The target was shikimate kinase from an unclassified member of the Peptostreptococcaceae.

Target sequence: MLRVVEIGLKKEDIDLRKKTNIAIIGMPGSGKTTICKKLADLSKKDFVDVDSLIVSENNITIADIFEQYGEEYFRKLECDMIQRLSLIDNVVISTGGGCVKNIDNIDNLKQKSIIIYVKRDLEKLETAGRPLSARGLEAVKKLFDERRGLYEKYSDIQVENNTDIQDCAIRIYKSYLKHIEKSDK

Starting binder: MSPVEKFRDYAASVYKELDSMDPAELREKMREVRDLYAELDAEDNLELREEWNAFFEIHWQIIQDAEQ

Folding the sequences together gives this model.
Amino acid sequence: MLRVVEIGLKKEDIDLRKKTNIAIIGMPGSGKTTICKKLADLSKKDFVDVDSLIVSENNITIADIFEQYGEEYFRKLECDMIQRLSLIDNVVISTGGGCVKNIDNIDNLKQKSIIIYVKRDLEKLETAGRPLSARGLEAVKKLFDERRGLYEKYSDIQVENNTDIQDCAIRIYKSYLKHIEKSDK
Amino acid sequence: MSPVEKFRDYAASVYKELDSMDPAELREKMREVRDLYAELDAEDNLELREEWNAFFEIHWQIIQDAEQ
């Protein structure tokens, strides 16, 4: 009688458990989209942007969705899109800054993705090249305080983007490769 | 002025005057920046995605806080 343990872990089964996707989370303006494009090129994976797909599929801007239907409706569209993307292999997924507010998004992404939190100092966020006013800084800090724990808790890897963005993309790719190598063993 | 320059200049002006706007004025400015962003061709739209996302989320947060 053959036991499951003796024949249940073939080399092919181990290779199939390898996560082929990279999902990037982080604050708005942290460079996620640019990093994902560079990472897709480095890793020879396809680039997908969740927000772009929502806009294209619904033929409406995200701002109009929020104004006409509310944030909760947008979060539903976001969740549906991430669920569908979780079924695709070999992609780099750029997510919206608030996707971490719904644990279902994280559970879906983790099926085939290594989740990487791109950290950026708040004063360096891409805000049209100008220092934020006091009110703007307060808003950014509130968004960050609300989300920081979620980014840290849900990510597999954390990488800083405070210097050169190409170097950041390279460090992310190397960390991804190292991570999936450990998972194989 | 190019569409990219129009977007950046106007978004920067909204950021600069942010402390003096009430929520209704801010909503109007957000719609104007949204329209400039939507006029970008596909390549520019993607290149400015991070700047637009930061603009939208920051100003929406301010509006939500003020309207509570």
């Amino acid at each position: 009688m053959l036991r499951v343990v003796e024949i249940g872990l073939k080399k092919e089964d181990i290779d199939l458990r390898k996560k082929t996707n990279i999902a990037i989370i982080g604050m708005p303006g942290s460079g996620k989209t640019t990093i994902c494009k560079k990472l897709a090129d480095l890793s020879k994976k396809d680039f997908v942007d969740v927000d772009s797909l929502i806009v294209s599929e619904n033929n409406i801007t995200i701002a109009d969705i929020f104004e006409q239907y509310g944030e909760e409706y947008f979060r539903k569209l976001e969740c549906d899109m991430i669920q569908r993307l979780s079924l695709i292999d070999n992609v780099v997924i750029s997510t919206g800054g608030g996707c971490v507010k719904n644990i279902d998004n994280i559970d879906n992404l983790k099926q085939k993705s290594i989740i990487i939190y791109v950290k950026r100092d708040l004063e360096k966020l891409e805000t049209a090249g100008r220092p934020l006013s006091a009110r703007g800084l307060e808003a950014v800090k509130k968004l960050f305080d609300e989300r920081r724990g979620l980014y840290e808790k849900y990510s597999d890897i954390q990488v800083e983007n405070n210097t050169d963005i190409q170097d950041c993309a390279i460090r992310i790719y190397k960390s991804y490769l190292k991570h999936i190598e450990k998972s194989d063993k | 002025m190019s569409p990219v320059e129009k977007f950046r200049d106007y978004a920067a002006s909204v950021y600069k005057e942010l402390d003096s706007m009430d929520p209704a004025e801010l909503r109007e400015k957000m719609r104007e920046v949204r329209d400039l962003y939507a006029e970008l061709d596909a390549e520019d739209n993607l290149e400015l995605r991070e700047e637009w996302n930061a603009f939208f989320e920051i100003h929406w947060q301010i509006i939500q806080d003020a309207e509570q």

All structures and outcomes described here were computed, not measured in experiments.

## Mutant 1

With phenylalanine in place of the binder's Tyr15, threonine in place of Ala42 and glutamine in place of Arg49, predicted engagement with the target faded relative to the starting design. Gln49 made hydrogen bonds to target Asp49 and Ser52 but, being neutral, lost arginine's salt bridge to that aspartate. Phe15 gave up target Thr127 and Ala128, binder Leu46 lost its packing, and position 42 still had no steady contact.

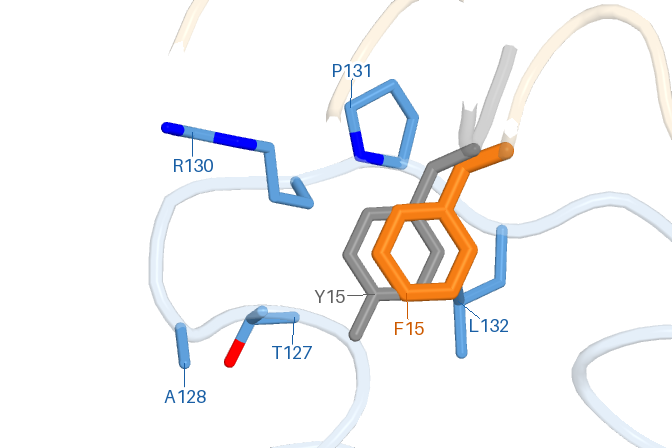
Phenylalanine (orange) in place of binder Tyr15 (gray), with target residues including Thr127, Ala128 and Leu132 (blue). Dashes in these pictures mark polar contacts in a single prediction; the text counts only contacts that most of the models share.

## Mutant 2

When the starting binder took glycine in place of Glu50, isoleucine in place of Glu57 and alanine in place of Gln61, predicted binding went down sharply. The complex could not be modelled reliably. Glu50 had hydrogen-bonded to the target backbone from Gly29 to Thr33, and Glu57 had paired with target Arg147, so removing these carboxylates probably removed important anchors.

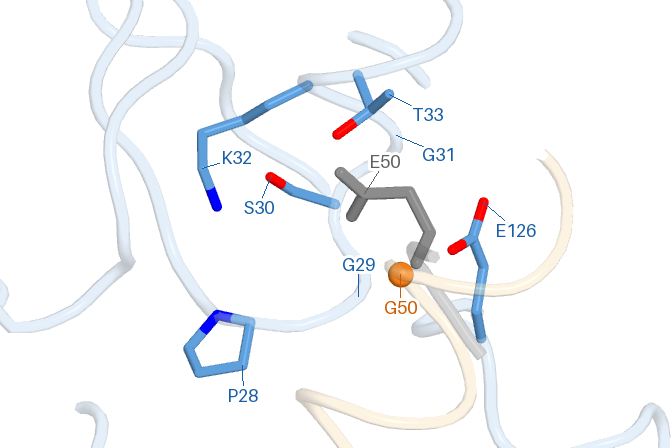
Glycine in place of binder Glu50, beside target Pro28 through Thr33 and Glu126.

## Mutant 3

For the binder with glutamine in place of Ala11, phenylalanine in place of Tyr15 and tryptophan in place of Arg49, computed affinity was far lower than the starting design's. Trp49 hydrogen-bonded to target Asp49 but could not replace the salt bridge, and binder Leu46 lost target Thr33 and Phe47. New packing between Gln11 and target Ala128 apparently did not compensate.

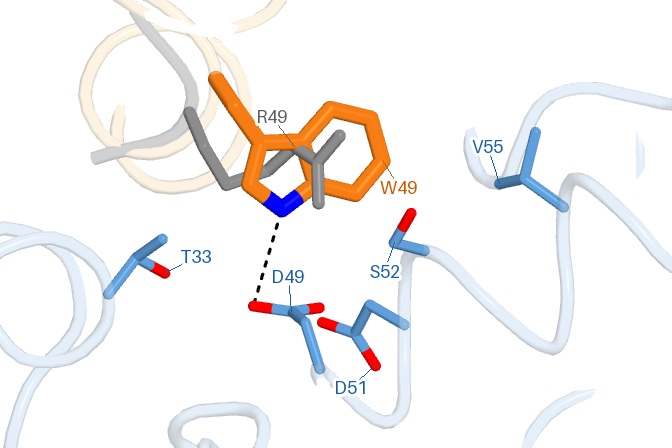
Tryptophan in place of binder Arg49, near target Thr33, Asp49, Asp51 and Ser52.

## Mutant 4

With tyrosine in place of binder Arg31, lysine in place of Glu57 and methionine in place of Ile62, modelled engagement fell far below the starting design's. No trustworthy arrangement emerged. Arg31 and Glu57 had formed salt bridges with target Glu67 and Arg147, respectively. Neither replacement had the charge to continue them, and lysine may have repelled the target's arginine.

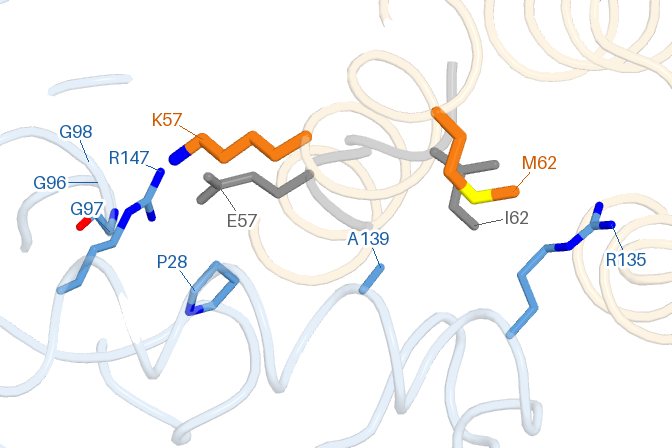
Lysine in place of binder Glu57 and methionine in place of Ile62, with target Pro28, Arg135, Ala139 and Arg147.

## Mutant 5

When the starting binder received proline in place of Ala12, asparagine in place of Arg49 and lysine in place of Glu50, expected binding dropped steeply. Its placement on the target was too uncertain to read contacts from. Proline may have disturbed the first helix, while lysine was probably a poor partner for backbone amides that had held a carboxylate.

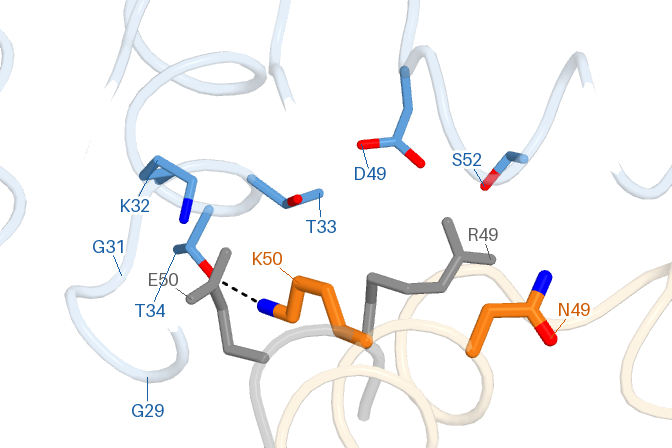
Lysine in place of binder Glu50 and asparagine in place of Arg49, near target Lys32, Thr33, Asp49 and Ser52.

## Mutant 6

The binder carrying methionine in place of Arg34, isoleucine in place of Arg49 and aspartate in place of Ile58 had much lower predicted affinity than the start, which remained the best design so far. It gave no dependable complex. Plausible costs were losing the arginines' salt bridges to target Asp64 and Asp49, and putting a charge where Ile58 had rested against nonpolar target Val140.

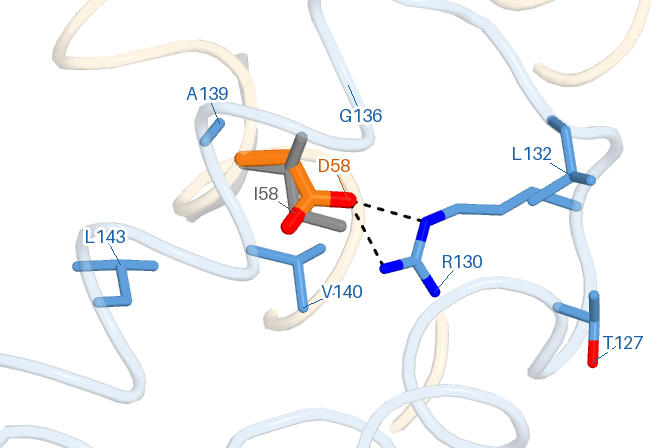
Aspartate in place of binder Ile58, among target Leu132, Gly136, Val140 and Leu143.

## Mutant 7

With alanine in place of binder Leu18, phenylalanine in place of Leu46 and aspartate in place of Glu50, predicted engagement intensified, making this the best design so far. The shorter Asp50 shifted its backbone hydrogen bonds to target Lys32, Thr33 and Thr34 and bonded to both threonine side chains. That fit may have outweighed its closeness to negatively charged target Glu126.

Phe46 kept leucine's target partners, Thr33, Lys37 and Phe47. Ala18 stopped packing against target Arg135 but still bonded to it through its own backbone, and binder Asp19 gained contact with target Ala134. All three mutations were carried forward, their separate contributions unknown.

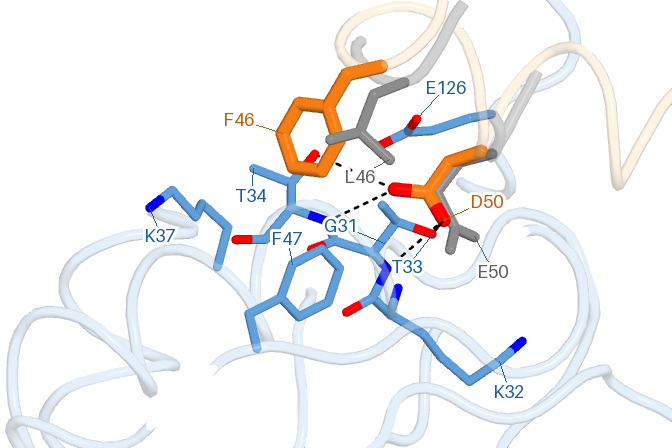
Aspartate in place of binder Glu50 and phenylalanine in place of Leu46, with target Gly31 through Thr34, Lys37 and Phe47.

## Mutant 8

When mutant 7 took alanine in place of Arg49, asparagine in place of Glu51 and glutamate in place of Phe56, computed binding went down. Ala49 still touched target Thr33 but lost the polar links to target Asp49 and Ser52. Glu56 gained a hydrogen bond to the backbone of target Ala63 while giving up aromatic packing with target Phe66, possibly a poor exchange. Position 51 remained peripheral.

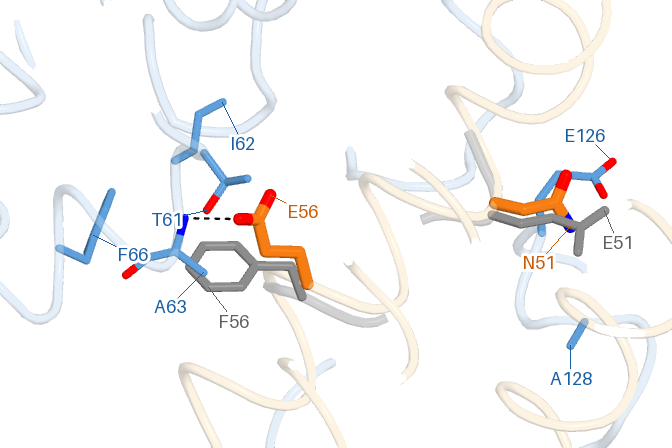
Glutamate in place of binder Phe56 and asparagine in place of Glu51, near target Ile62, Ala63, Phe66 and Glu126.

## Mutant 9

For the binder with tryptophan in place of Asp19, tyrosine in place of Arg31 and histidine in place of Ile58, predicted affinity was far below mutant 7's. No convincing bound structure was found. Asp19 had hydrogen-bonded along target Ser133 to Arg135, a role that a bulky indole probably could not fill, and tyrosine lacked the charge to pair with target Glu67.

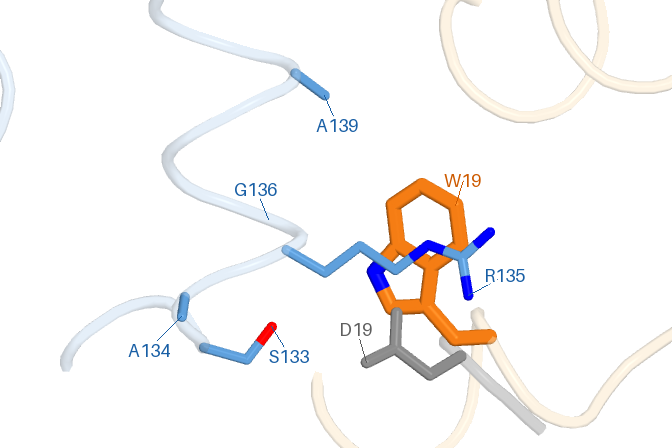
Tryptophan in place of binder Asp19, beside target Ser133, Ala134 and Arg135.

## Mutant 10

With lysine in place of binder Ser20, leucine in place of Phe46 and aspartate in place of Ile62, modelled engagement faded greatly against mutant 7. Lys20 made no lasting contact, and Leu46 kept the same partners. Asp62 gained a salt bridge to target Arg135 but lost target Gly136, while binder Asp50 let go of target Thr34. The new ion pair may not have repaid these losses and the cost of stripping water from a carboxylate.

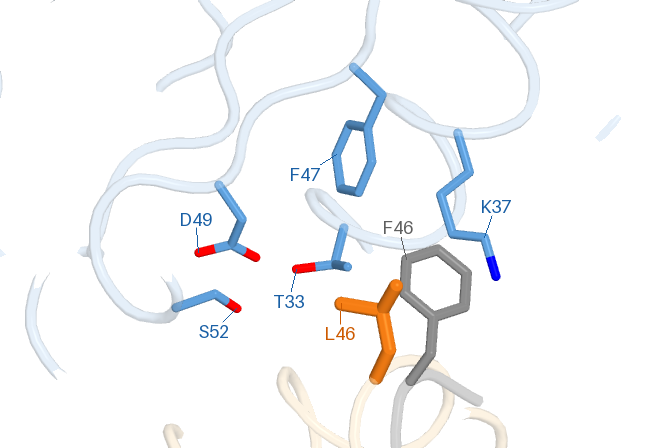
Leucine in place of binder Phe46, with target Thr33, Lys37 and Phe47.

## Mutant 11

The binder with leucine in place of Tyr15, phenylalanine in place of Ala54 and valine in place of Ile58 had far higher predicted affinity than mutant 7. Ala54 had touched only target Pro28, whereas the ring also reached target Gly29, Leu125, Glu126, Leu132 and Val140. Filling this largely nonpolar pocket was the likeliest benefit, although the mutation was never tested alone.

Leu15 kept target Leu132 and Ser133 but lost Thr127, and Val58 retained target Gly136 and Val140. Elsewhere, binder Asp9, Lys16 and Met30 gained contacts with target Arg130, Pro131 and Glu67, respectively. This became the best design so far, with all three mutations carried forward.

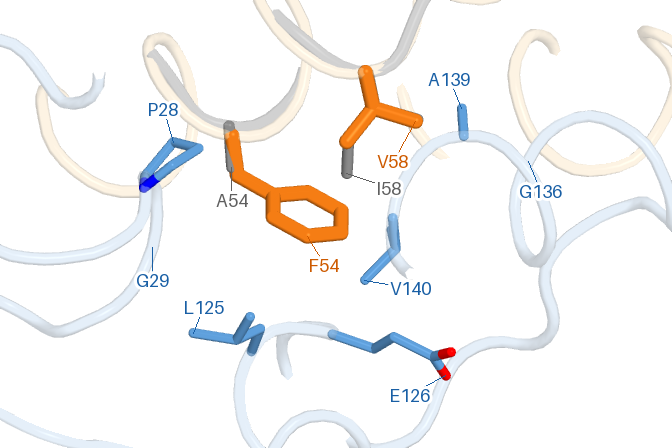
Phenylalanine in place of binder Ala54 and valine in place of Ile58, among target Pro28, Leu125, Glu126, Gly136 and Val140.

## Mutant 12

When mutant 11 received glutamate in place of Asp19, leucine in place of Asn53 and leucine in place of Phe54, expected binding went down. Leu54 held target Pro28, Gly29 and Leu125 but missed Glu126, Leu132 and Val140, suggesting a partly filled pocket. Glu19 lost the hydrogen bonds to the backbone of target Ala134 and Arg135, and position 53 still only grazed the target.

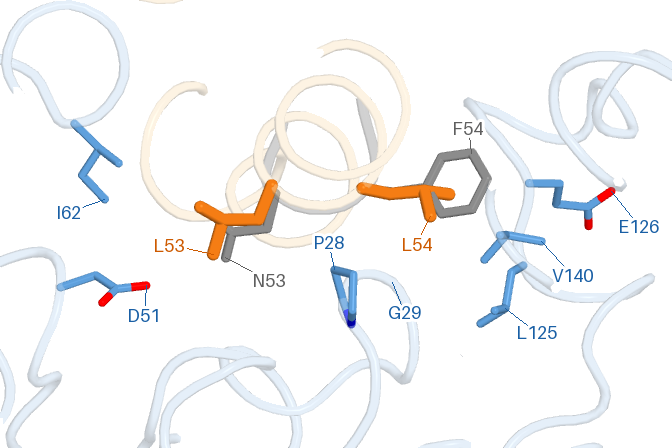
Leucines in place of binder Phe54 and Asn53, near target Pro28, Gly29, Leu125 and Val140.

## Mutant 13

With glutamate in place of binder Asp19, methionine in place of Leu26 and serine in place of Phe54, predicted engagement weakened sharply against mutant 11. Ser54 hydrogen-bonded to target Glu126 and Thr127 but gave up most of the ring's packing. Glu19 kept its bonds to the target backbone this time, and Met26 hardly met the target, pointing to the emptied pocket as the probable main cost.

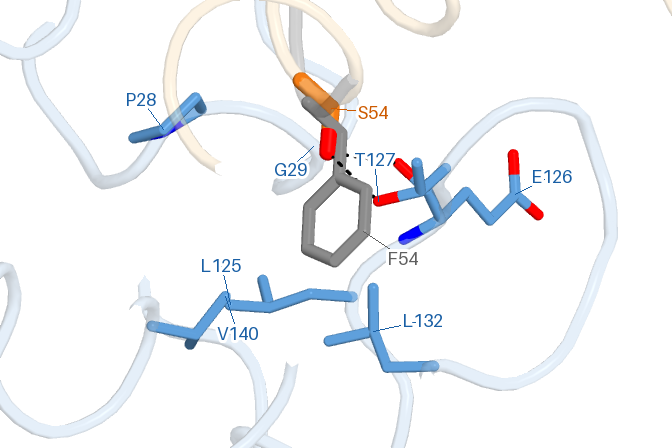
Serine in place of binder Phe54, with target Pro28, Leu125, Glu126, Thr127, Leu132 and Val140.

## Mutant 14

When mutant 11 took tyrosine in place of Leu15, leucine in place of Ala18 and glutamate in place of Asp50, computed binding fell steeply. Glu50 returned to the target backbone from Gly29 to Thr33, leaving Thr34. Tyr15 lacked leucine's backbone bonds to target Ser133, and binder Asp19 lost target Ala134, although Leu18 regained packing against target Arg135. Because Phe54 was still present, the smaller residues appeared to matter too, at least as a group.

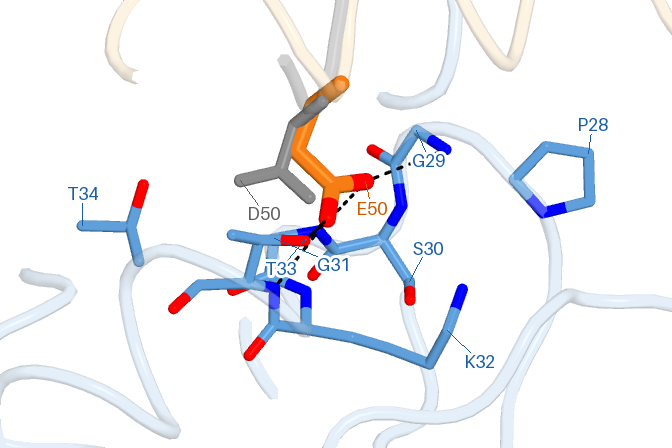
Glutamate in place of binder Asp50, beside target Pro28 through Thr34.

## Mutant 15

For the binder with tyrosine in place of Leu15, tryptophan in place of Arg34 and methionine in place of Arg49, predicted affinity was far lower than mutant 11's. Trp34 and Met49 kept some packing but lost the salt bridges to target Asp64 and Asp49. Tyr15 lay against target Arg130, whose salt bridge with binder Asp9 disappeared. Lost charge pairing plausibly explained much of the decline.

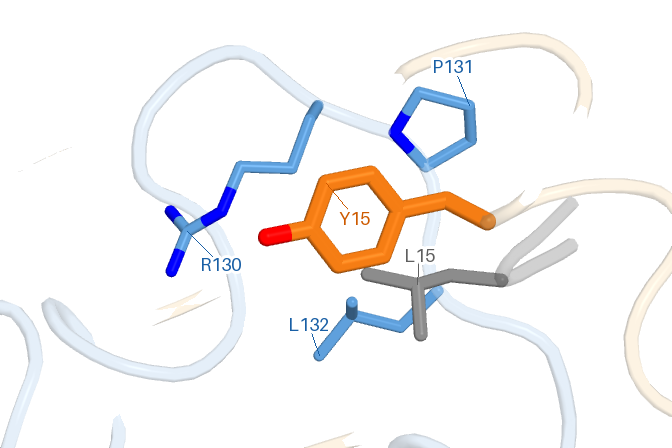
Tyrosine in place of binder Leu15, near target Arg130, Pro131 and Leu132.

## What the predictions favored

The best design overall was mutant 11, predicted to bind far better than the start, with a confidently modelled interface. Its new residues were Leu15, Ala18, Phe46, Asp50, Phe54 and Val58.

Final binder: MSPVEKFRDYAASVLKEADSMDPAELREKMREVRDLYAELDAEDNFELRDEWNFFFEVHWQIIQDAEQ

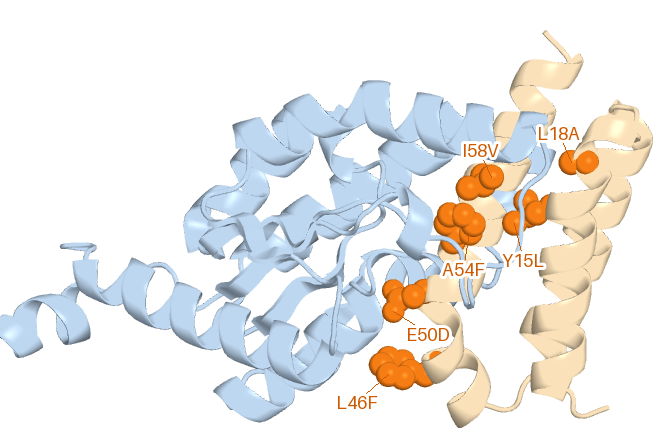
The final complex, with the target pale blue, the binder pale orange and side chains that differ from the start as orange spheres.

Since mutations always came in groups, the preferences at single positions remained inferences. The binder's third helix carried much of the interface. There the predictions favored a large aromatic at 54 for the pocket around target Pro28, Leu125, Leu132 and Val140, a short carboxylate at 50 for target Lys32 to Thr34, and arginine at 49 for target Asp49. Hydrophobic side chains at binder positions 46, 56, 58 and 62 supplied packing, and Glu57 paired with target Arg147.

On the binder's first helix, the predictions favored compact Leu15 and Ala18, together with Asp19, along target Leu132 to Arg135. On the second, they favored keeping Arg31 and Arg34 opposite target Glu67 and Asp64. They argued against removing these charge pairs, shrinking Phe54, taking the acid from position 50, or putting acids at the binder's hydrophobic positions 56, 58 and 62, even when a new polar contact appeared in return.